# Substitutions in a minibinder against a bacterial HotDog ACOT-type protein

The target is a bacterial protein containing a HotDog ACOT-type domain, a fold in which a β-sheet wraps around a long helix. The site combines an exposed strand edge with a neighboring helix and the loops around them.

Target sequence, which may be one domain of the protein: MPEPLSPKPPRLSEVHTTELVLPNDTNPLGNMLGGRVLYLIDIAGSMAAIRHAERVCVTASIERVDFLRPVRVGQALILHARPTWAGRTSVAVDVDVFSEDLATGSRSHTCSASLTFVALGPDGRPAPVPPVVPETDDERRRYEAAERRAQERRAAKGEA

Starting binder, 81 residues: MERFTLPVEYFYYEVIIETFDGDPQRYRLNIHLYRGPPPDPDKYDADSVLAAAAGLSDQLRELVEFFVYLFRRLADVLARR

This is the structural model for those sequences.
Amino acid sequence: MPEPLSPKPPRLSEVHTTELVLPNDTNPLGNMLGGRVLYLIDIAGSMAAIRHAERVCVTASIERVDFLRPVRVGQALILHARPTWAGRTSVAVDVDVFSEDLATGSRSHTCSASLTFVALGPDGRPAPVPPVVPETDDERRRYEAAERRAQERRAAKGEA
Amino acid sequence: MERFTLPVEYFYYEVIIETFDGDPQRYRLNIHLYRGPPPDPDKYDADSVLAAAAGLSDQLRELVEFFVYLFRRLADVLARR
């Protein structure tokens, strides 16, 4: 009989990354390619999910990423990922993305993403993960939003 | 043992891109993993997707390359198990 998993707060699994935007990350006009931003989002989110689940994870969804403002070559891209909620075998992760002008220190929020990862056991099947226990008001808001999205997905499953 | 192949264990990503004001630099993205057979598996391999994307803007083409990365990562994880 597997033992119950102890809840973990988001702070134990946070990921912070900083990447310089290089010419190879951009189109000829110097704007960072959206696919490169998404790659960094998935990497940061995956690390947060793996820290929380203590298992290999696969990306199940990336939701509502709004690319509204370009990121420029020579800026820094700053990503902050943390778990928000957990189902039985899934971990919800929010990633916030900022750009920074390094000469001035000015930062702009570029986008946010809500991701879901499924944790896998040694047999490649979904495996249980610890619950998330929020500690701050922001963490409680993110937890409730992620739980609502998960409930909405379950309500939709009966249509087949 | 599981593999990313036949219908019982087939997986694919659905991608929804919505541009704002027809501007390819301003868009909303949603990606979801599904299980089940594709409508026509011969038309949805990664090489066919990349070939179709070659006629699109660099931004849209690179988004397809990101999606191929996700697919390959999923397949790699499932094959090791």
């Amino acid at each position: 009989m597997p033992e119950p998993l102890s809840p973990k707060p988001p702070r134990l699994s946070e990921v912070h990354t900083t990447e310089l935007v290089l010419p190879n990350d951009t189109n000829p006009l110097g704007n960072m390619l959206g696919g490169r931003v998404l790659y960094l989002i998935d990497i940061a989110g995956s690390m947060a999910a793996i820290r929380h689940a203590e298992r290999v994870c696969v990306t199940a969804s990336i939701e509502r990423v709004d690319f509204l403002r370009p990121v420029r070559v020579g800026q820094a891209l700053i990503l902050h990922a943390r778990p928000t909620w957990a189902g039985r075998t899934s971990v919800a992760v929010d990633v916030d993305v900022f750009s920074e002008d390094l000469a001035t220190g000015s930062r702009s929020h570029t986008c946010s993403a809500s991701l879901t990862f499924v944790a896998l056991g040694p047999d490649g099947r979904p495996a249980p993960v610890p619950p998330v226990v929020p500690e701050t008001d922001d963490e409680r808001r993110r937890y409730e939003a992620a739980e609502r999205r998960a409930q909405e997905r379950r309500a939709a499953k009966g249509e087949a | 043992m599981e593999r990313f192949t036949l219908p019982v264990e087939y997986f694919y990503y659905e991608v929804i891109i919505e541009t704002f004001d027809g501007d390819p630099q301003r868009y909303r993205l949603n990606i979801h993993l599904y299980r089940g057979p594709p409508p026509d598996p011969d038309k949805y391999d990664a090489d066919s997707v990349l070939a179709a994307a070659a006629g699109l803007s660099d931004q849209l083409r690179e988004l397809v390359e990101f999606f191929v990365y996700l697919f390959r990562r999923l397949a790699d994880v499932l094959a090791r198990r």

The target's strand edge runs from Val58 to Phe67, and the binder's third strand pairs with it through backbone hydrogen bonds. The binder's second helix lies against the target helix that begins at Gly34 and Gly35 and presents Leu38, Tyr39 and Asp42.

All structures and binding effects described here are computed predictions, not measurements. Each variant is made from, and compared with, the parent, meaning the best design up to that point.

## The paired strands and the middle of the helix

The first variant combines Glu2Ala and Tyr69Leu. Binder Glu2, in the first strand, has no lasting contact with the target, while Tyr69, in the second helix, rests on target Tyr39 and hydrogen-bonds to target Asp42. Computed binding goes down. The model no longer places the binder reliably, so the new contacts are unknown. Losing the tyrosine ring and hydroxyl is a plausible cause, but the two substitutions cannot be separated.

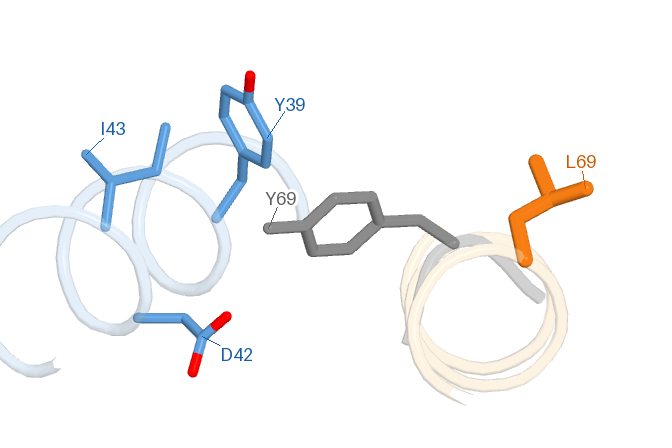
Tyr69Leu near target Tyr39, Asp42 and Ile43, with the old side chain in gray, the new one in orange and target residues in blue. Dashes in these pictures mark polar contacts in a single prediction; the discussion ignores those that don't recur across predictions.

Tyr13Ser and Asn30Val alter the binder's second and third strands together. Tyr13 hydrogen-bonds to the backbone of target Thr59, and Asn30 to that of target Arg64. With this pair, computed binding falls, and the docking becomes uncertain. Serine probably lacks tyrosine's reach, and a valine side chain cannot hydrogen-bond, so either change could loosen the hold on the strand edge.

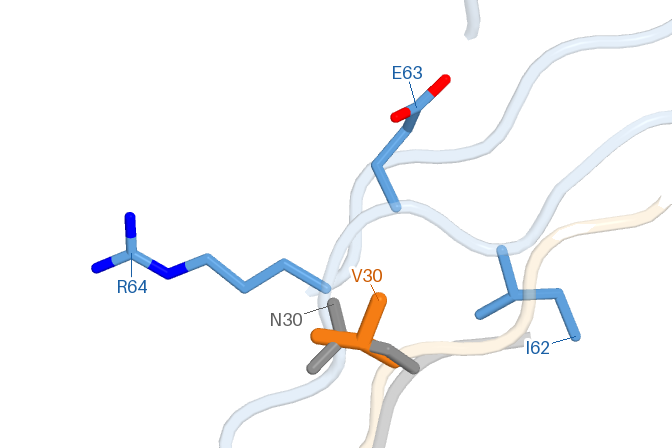
Asn30Val beside target Ile62, Glu63 and Arg64.

Another variant joins Tyr13His, at the residue bonded to the target Thr59 backbone, with Arg28Gln. Binder Arg28 lies against target Arg64 and Asp66, close to the like charge of the former and salt-bridged to the latter. Computed binding drops, and no dependable arrangement emerges. Glutamine would remove the repulsion but also the salt bridge, and histidine may be too short to replace tyrosine. The share of each is unknown.

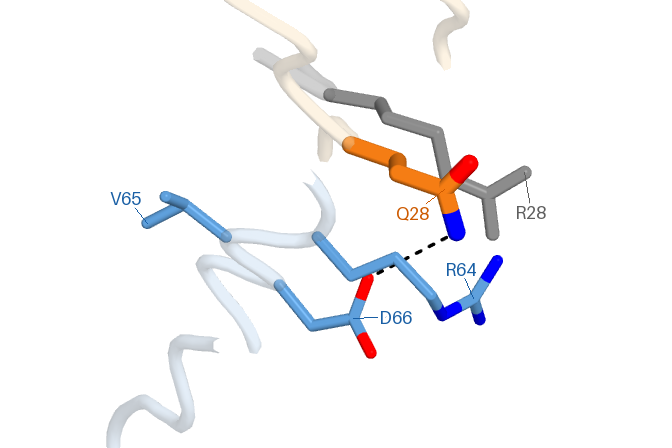
Arg28Gln opposite target Arg64, Val65 and Asp66.

Arg26Asp reverses the charge of a binder loop residue that leans on target Leu68. The result is lower computed binding, with the binder's position unresolved. Aspartate may be too short and polar to cover the leucine, and its charge may be unwelcome in the vicinity of target Asp66.

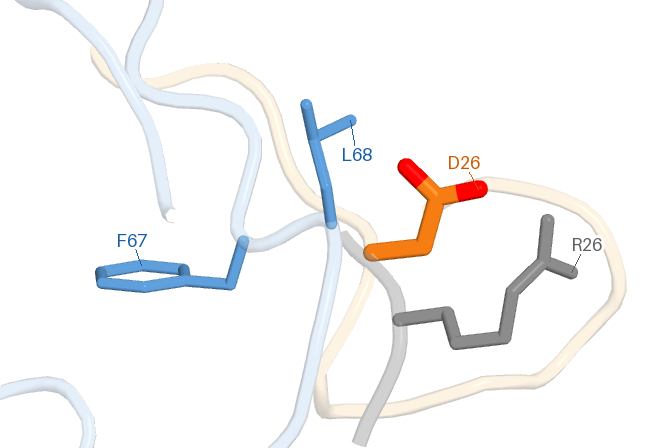
Arg26Asp with target Phe67 and Leu68.

Phe66Leu changes a binder helix residue nestled among target Leu38, Tyr39, Asp42 and Ile62. Computed binding goes down, so the starting design remains the parent. The predicted complex is too uncertain to show leucine's contacts. Phenylalanine spans the target's helix and strand, and a smaller side chain probably cannot fill that space, even though it is hydrophobic.

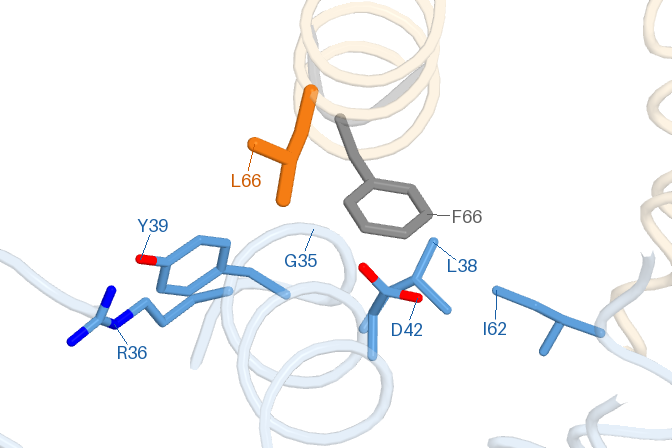
Phe66Leu among target Gly35, Leu38, Tyr39, Asp42 and Ile62.

## The two ends of the binder helix

Glu62Ser shortens a binder side chain that sits against target Leu33 and Gly35. Computed binding goes up sharply, and this variant becomes the parent. Serine stays in contact with target Leu33 and hydrogen-bonds to the backbone of Gly34 and Gly35. The first turn of a helix has unpaired backbone amides, and a small hydroxyl probably meets them with less crowding than glutamate causes.

Other contacts shift too. Binder Gln59 gains a hydrogen bond to the target Met32 backbone, and binder Leu70 meets target Thr59. Hydrogen bonds from binder Tyr69 to target Asp42 and from binder Arg73 to target Ser46 disappear, which suggests that neither is essential.

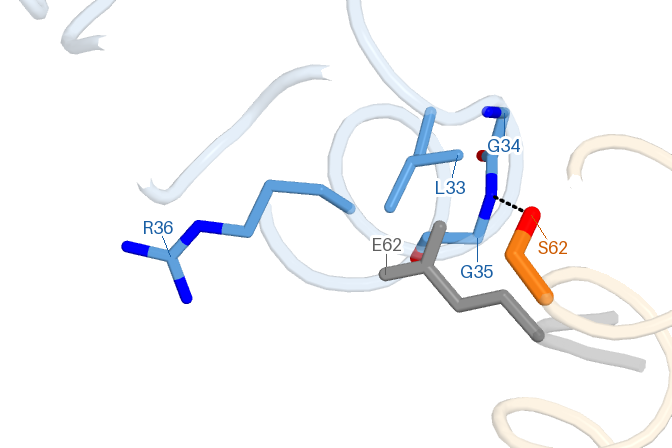
Glu62Ser next to target Leu33, Gly34, Gly35 and Arg36.

At the far end of the same binder helix, Ala79Arg replaces a residue with no consistent target contact. Computed binding falls steeply. Arginine makes no lasting contact either, yet binder Gln59 loses target Met32 and Leu33, and Ser62 loses its bond to target Gly34. Binder His32 and Tyr69 gain hydrogen bonds to target Glu63 and Asp66, respectively. The binder appears to sit differently, but the local contacts do not explain why.

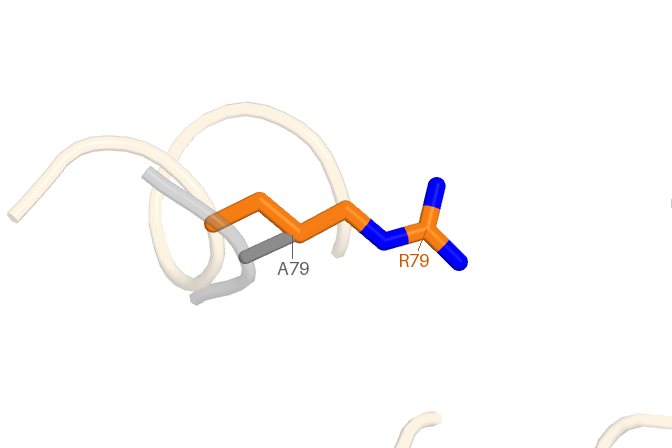
Ala79Arg, with no target residue close enough to be drawn.

Gln59Asp acts near the start of the binder helix, where glutamine touches target Leu33 and hydrogen-bonds to the backbone of Met32 and Gly34. A large drop in computed binding follows. Aspartate bonds to target Asn27 instead. Binder Ser62 loses its bond to target Gly34, while Tyr69 regains its bond to target Asp42. Aspartate is shorter than glutamine and has no amide donor, so it probably cannot satisfy the same backbone groups.

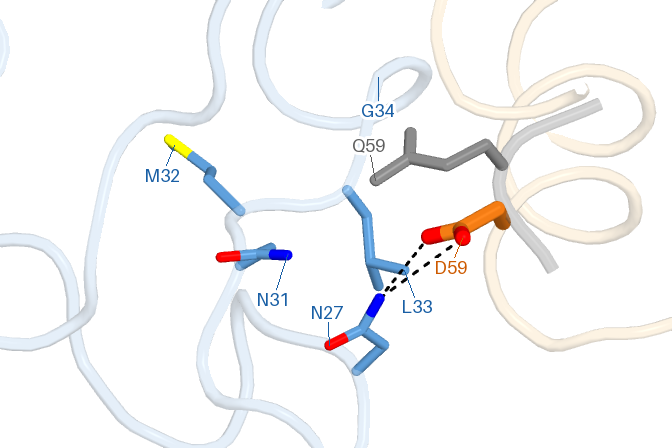
Gln59Asp near target Asn27, Met32, Leu33 and Gly34.

Gln59Ser puts a small, neutral side chain in place of that same backbone-bonded glutamine. Computed binding goes down, though less than with aspartate. Serine only grazes target Leu33, and the bond from binder Ser62 to target Gly34 is again absent. Together, the two variants suggest that this position needs glutamine's length and amide, with polarity alone falling short.

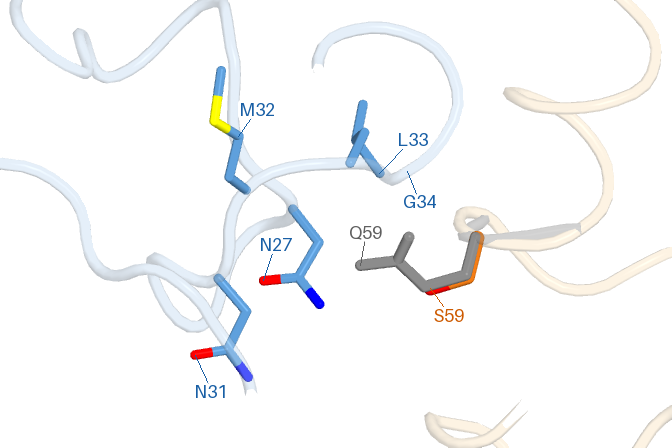
Gln59Ser near target Asn27, Met32, Leu33 and Gly34.

## The hydrophobic center and its rim

Leu70Tyr enlarges the binder helix residue that rests on target Thr59. Computed binding decreases greatly. Tyrosine hydrogen-bonds to target Asp42, and binder Phe20 and Leu29 pick up target Asp66 and Phe67, respectively. However, binder Phe66 parts from target Asp42 and Ile62, and Tyr69 from target Tyr39. The ring seems to displace the helix, costing more in packing than the new bond returns.

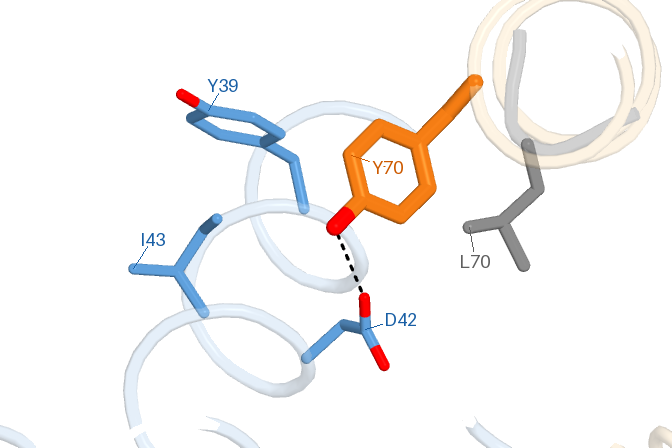
Leu70Tyr with target Tyr39, Asp42 and Ile43, the old binder overlaid on the new pose.

Leu29Val lies in the binder's pairing strand. The leucine side chain touches target Leu38 and Ile62, while its backbone bonds with target Arg64 and Val65. Computed binding rises, and the substitution joins Glu62Ser in the parent. Valine keeps the backbone bonds and the Leu38 contact, trading target Ile62 for Phe67. Binder Phe20 also reaches target Asp66. Valine's β-branched shape favors strands, which may steady the pairing. The bond from binder Ser62 to target Gly34 is lost here too, so its absence alone is unlikely to explain the earlier declines.

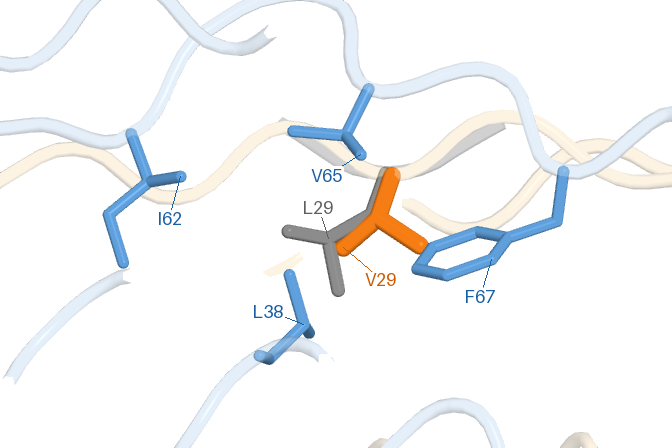
Leu29Val among target Leu38, Ile62, Val65 and Phe67.

Leu70Phe swaps the binder leucine on target Thr59 for a ring without a hydroxyl. Computed binding goes far down. Phenylalanine touches both target Thr59 and Asp42, while binder Tyr34 loses contact with target Lys157. Since both aromatic replacements fare badly, bulk is a likelier problem at position 70 than tyrosine's polarity.

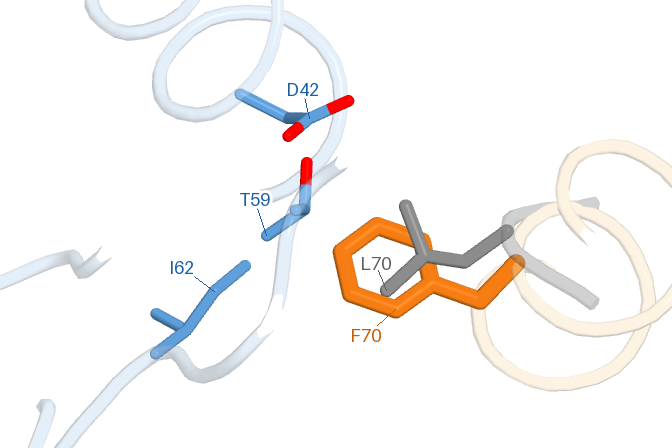
Leu70Phe beside target Asp42, Thr59 and Ile62.

Asp58Gly removes a side chain early in the binder helix that touches and hydrogen-bonds to target Asn27. This lowers computed binding. Glycine merely brushes target Leu33, and binder Tyr34 again leaves target Lys157. The missing hydrogen bond and glycine's weak helix-forming tendency could both contribute.

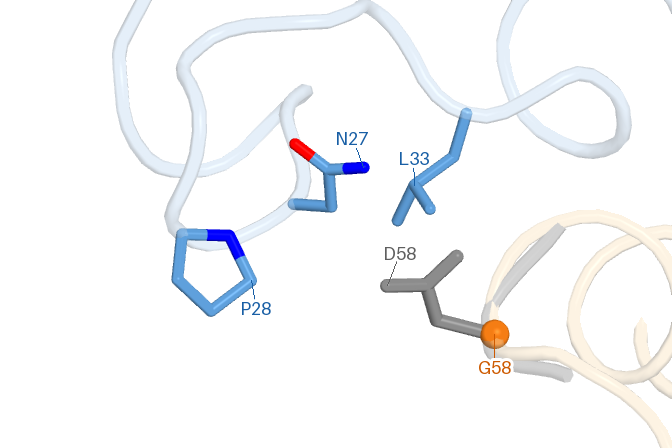
Asp58Gly near target Asn27, Pro28 and Leu33.

Leu63Val and Phe71Ser come together in the binder helix. Leu63 contacts target Gly34 and Leu38, whereas Phe71 has no regular partner on the target. Computed binding goes up, and both substitutions pass into the parent. Val63 keeps only target Leu38, and Ser71 stays off the interface. The contact between binder Tyr34 and target Lys157 is lost once more, so it appears dispensable. Valine may ease the fit near the target's glycines, or serine may alter the binder's own packing, but neither can be credited alone.

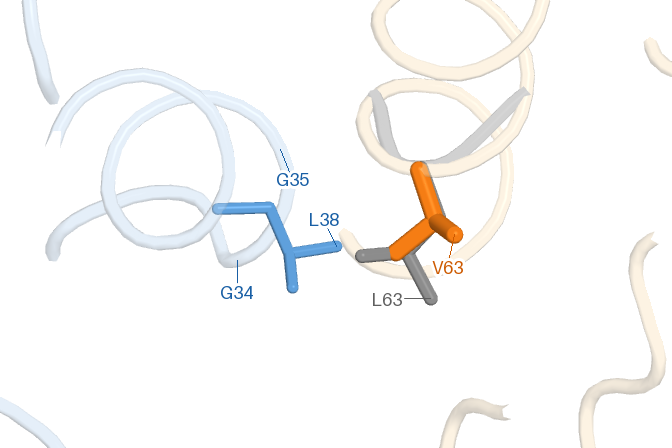
Leu63Val next to target Gly34, Gly35 and Leu38.

## Side chains along the target strand

Phe20Leu and Arg26Lys change binder loop residues that both touch target Leu68, with Phe20 also lying on target Asp66. Computed binding is about the same, and the parent is retained. Leu20 keeps target Asp66, Lys26 keeps target Leu68, and binder Ser62 recovers its bond to target Gly34. These conservative replacements probably cover the patch about as well as the originals.

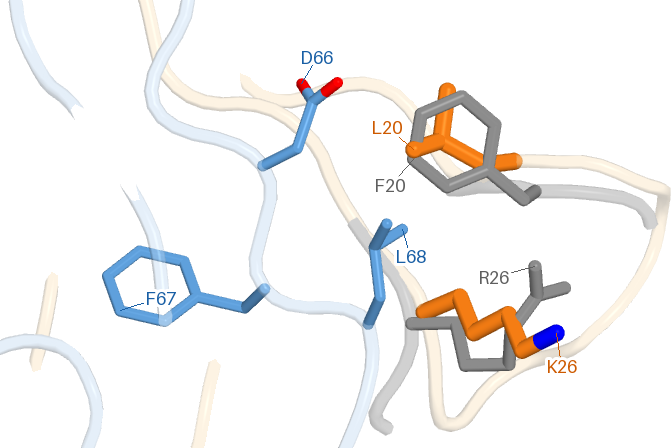
Phe20Leu and Arg26Lys with target Asp66, Phe67 and Leu68.

Phe20Met exchanges the binder ring on target Asp66 and Leu68 for a flexible hydrophobic chain. Computed binding holds roughly level, and the substitution is not carried forward. Methionine touches only target Leu68, which suggests that this position needs neither an aromatic ring nor both contacts at once.

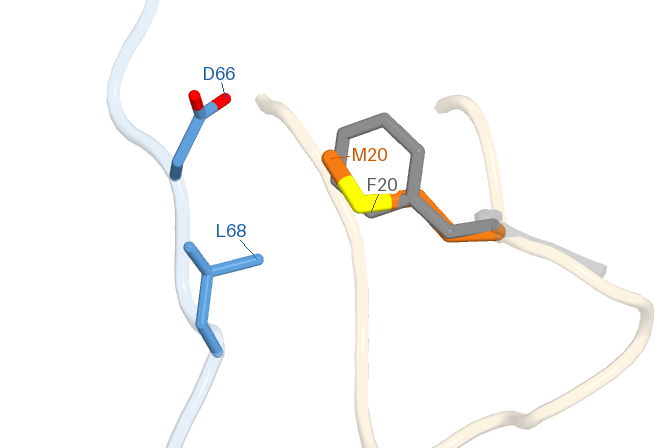
Phe20Met beside target Asp66 and Leu68.

Leu70Thr puts a smaller, more polar residue where the binder meets target Thr59. There is little change in computed binding, so leucine stays. Threonine makes no persistent target contact. The leucine contact therefore seems to add little, consistent with a position that mainly needs to avoid crowding.

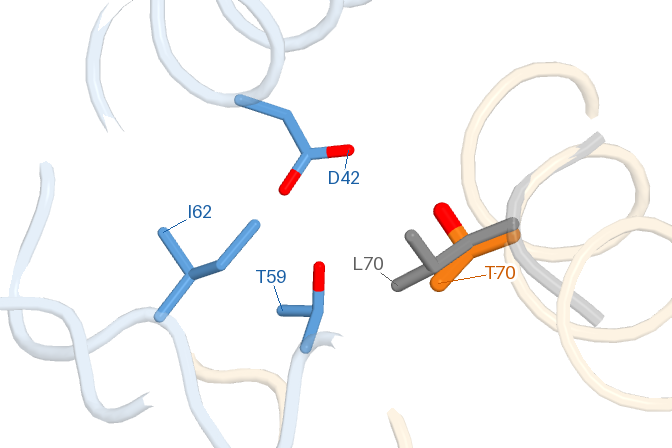
Leu70Thr near target Asp42, Thr59 and Ile62.

## The whole interface

The best design carries Leu29Val, Glu62Ser, Leu63Val and Phe71Ser. Its computed binding is far above that of the start, and its interface is predicted with confidence.

Final binder: MERFTLPVEYFYYEVIIETFDGDPQRYRVNIHLYRGPPPDPDKYDADSVLAAAAGLSDQLRSVVEFFVYLSRRLADVLARR

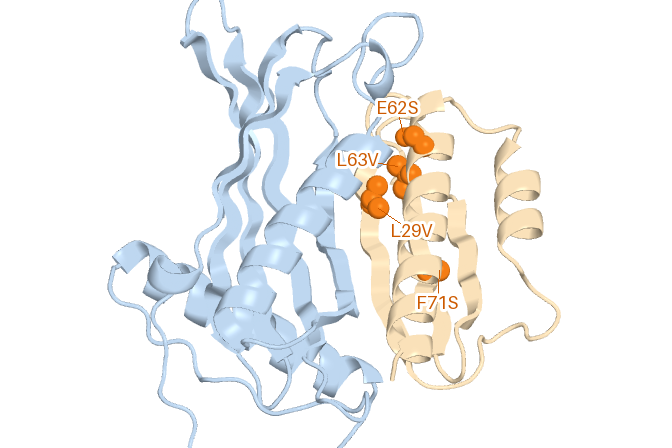
The final complex, with the target in pale blue, the binder in pale orange and side chains that differ from the start as orange spheres.

The predictions favor a binder that extends the target's sheet through the backbone of binder residues 27, 29, 31 and 33, with valine preferred to leucine at 29. They also support keeping binder Tyr13, Arg28, Asn30 and Tyr69, although that evidence comes only from paired substitutions.

On the binder helix, they favor a large aromatic residue at 66 between the target's helix and strand, and polar residues matched to their partners: aspartate at 58 for target Asn27, and a long glutamine at 59 and a small serine at 62 for the backbone around the target's glycines. Binder Val63 and Ser71 are favored as a pair. Binder position 70 accepts leucine or threonine, position 20 accepts several hydrophobic residues, and position 26 suits a long, positive side chain.

For predicted binding, the binder changes to avoid are aromatic rings at 70, shorter side chains at 58, 59 or 66, glutamate at 62, aspartate at 26 and arginine at 79, even though that last position lies off the interface.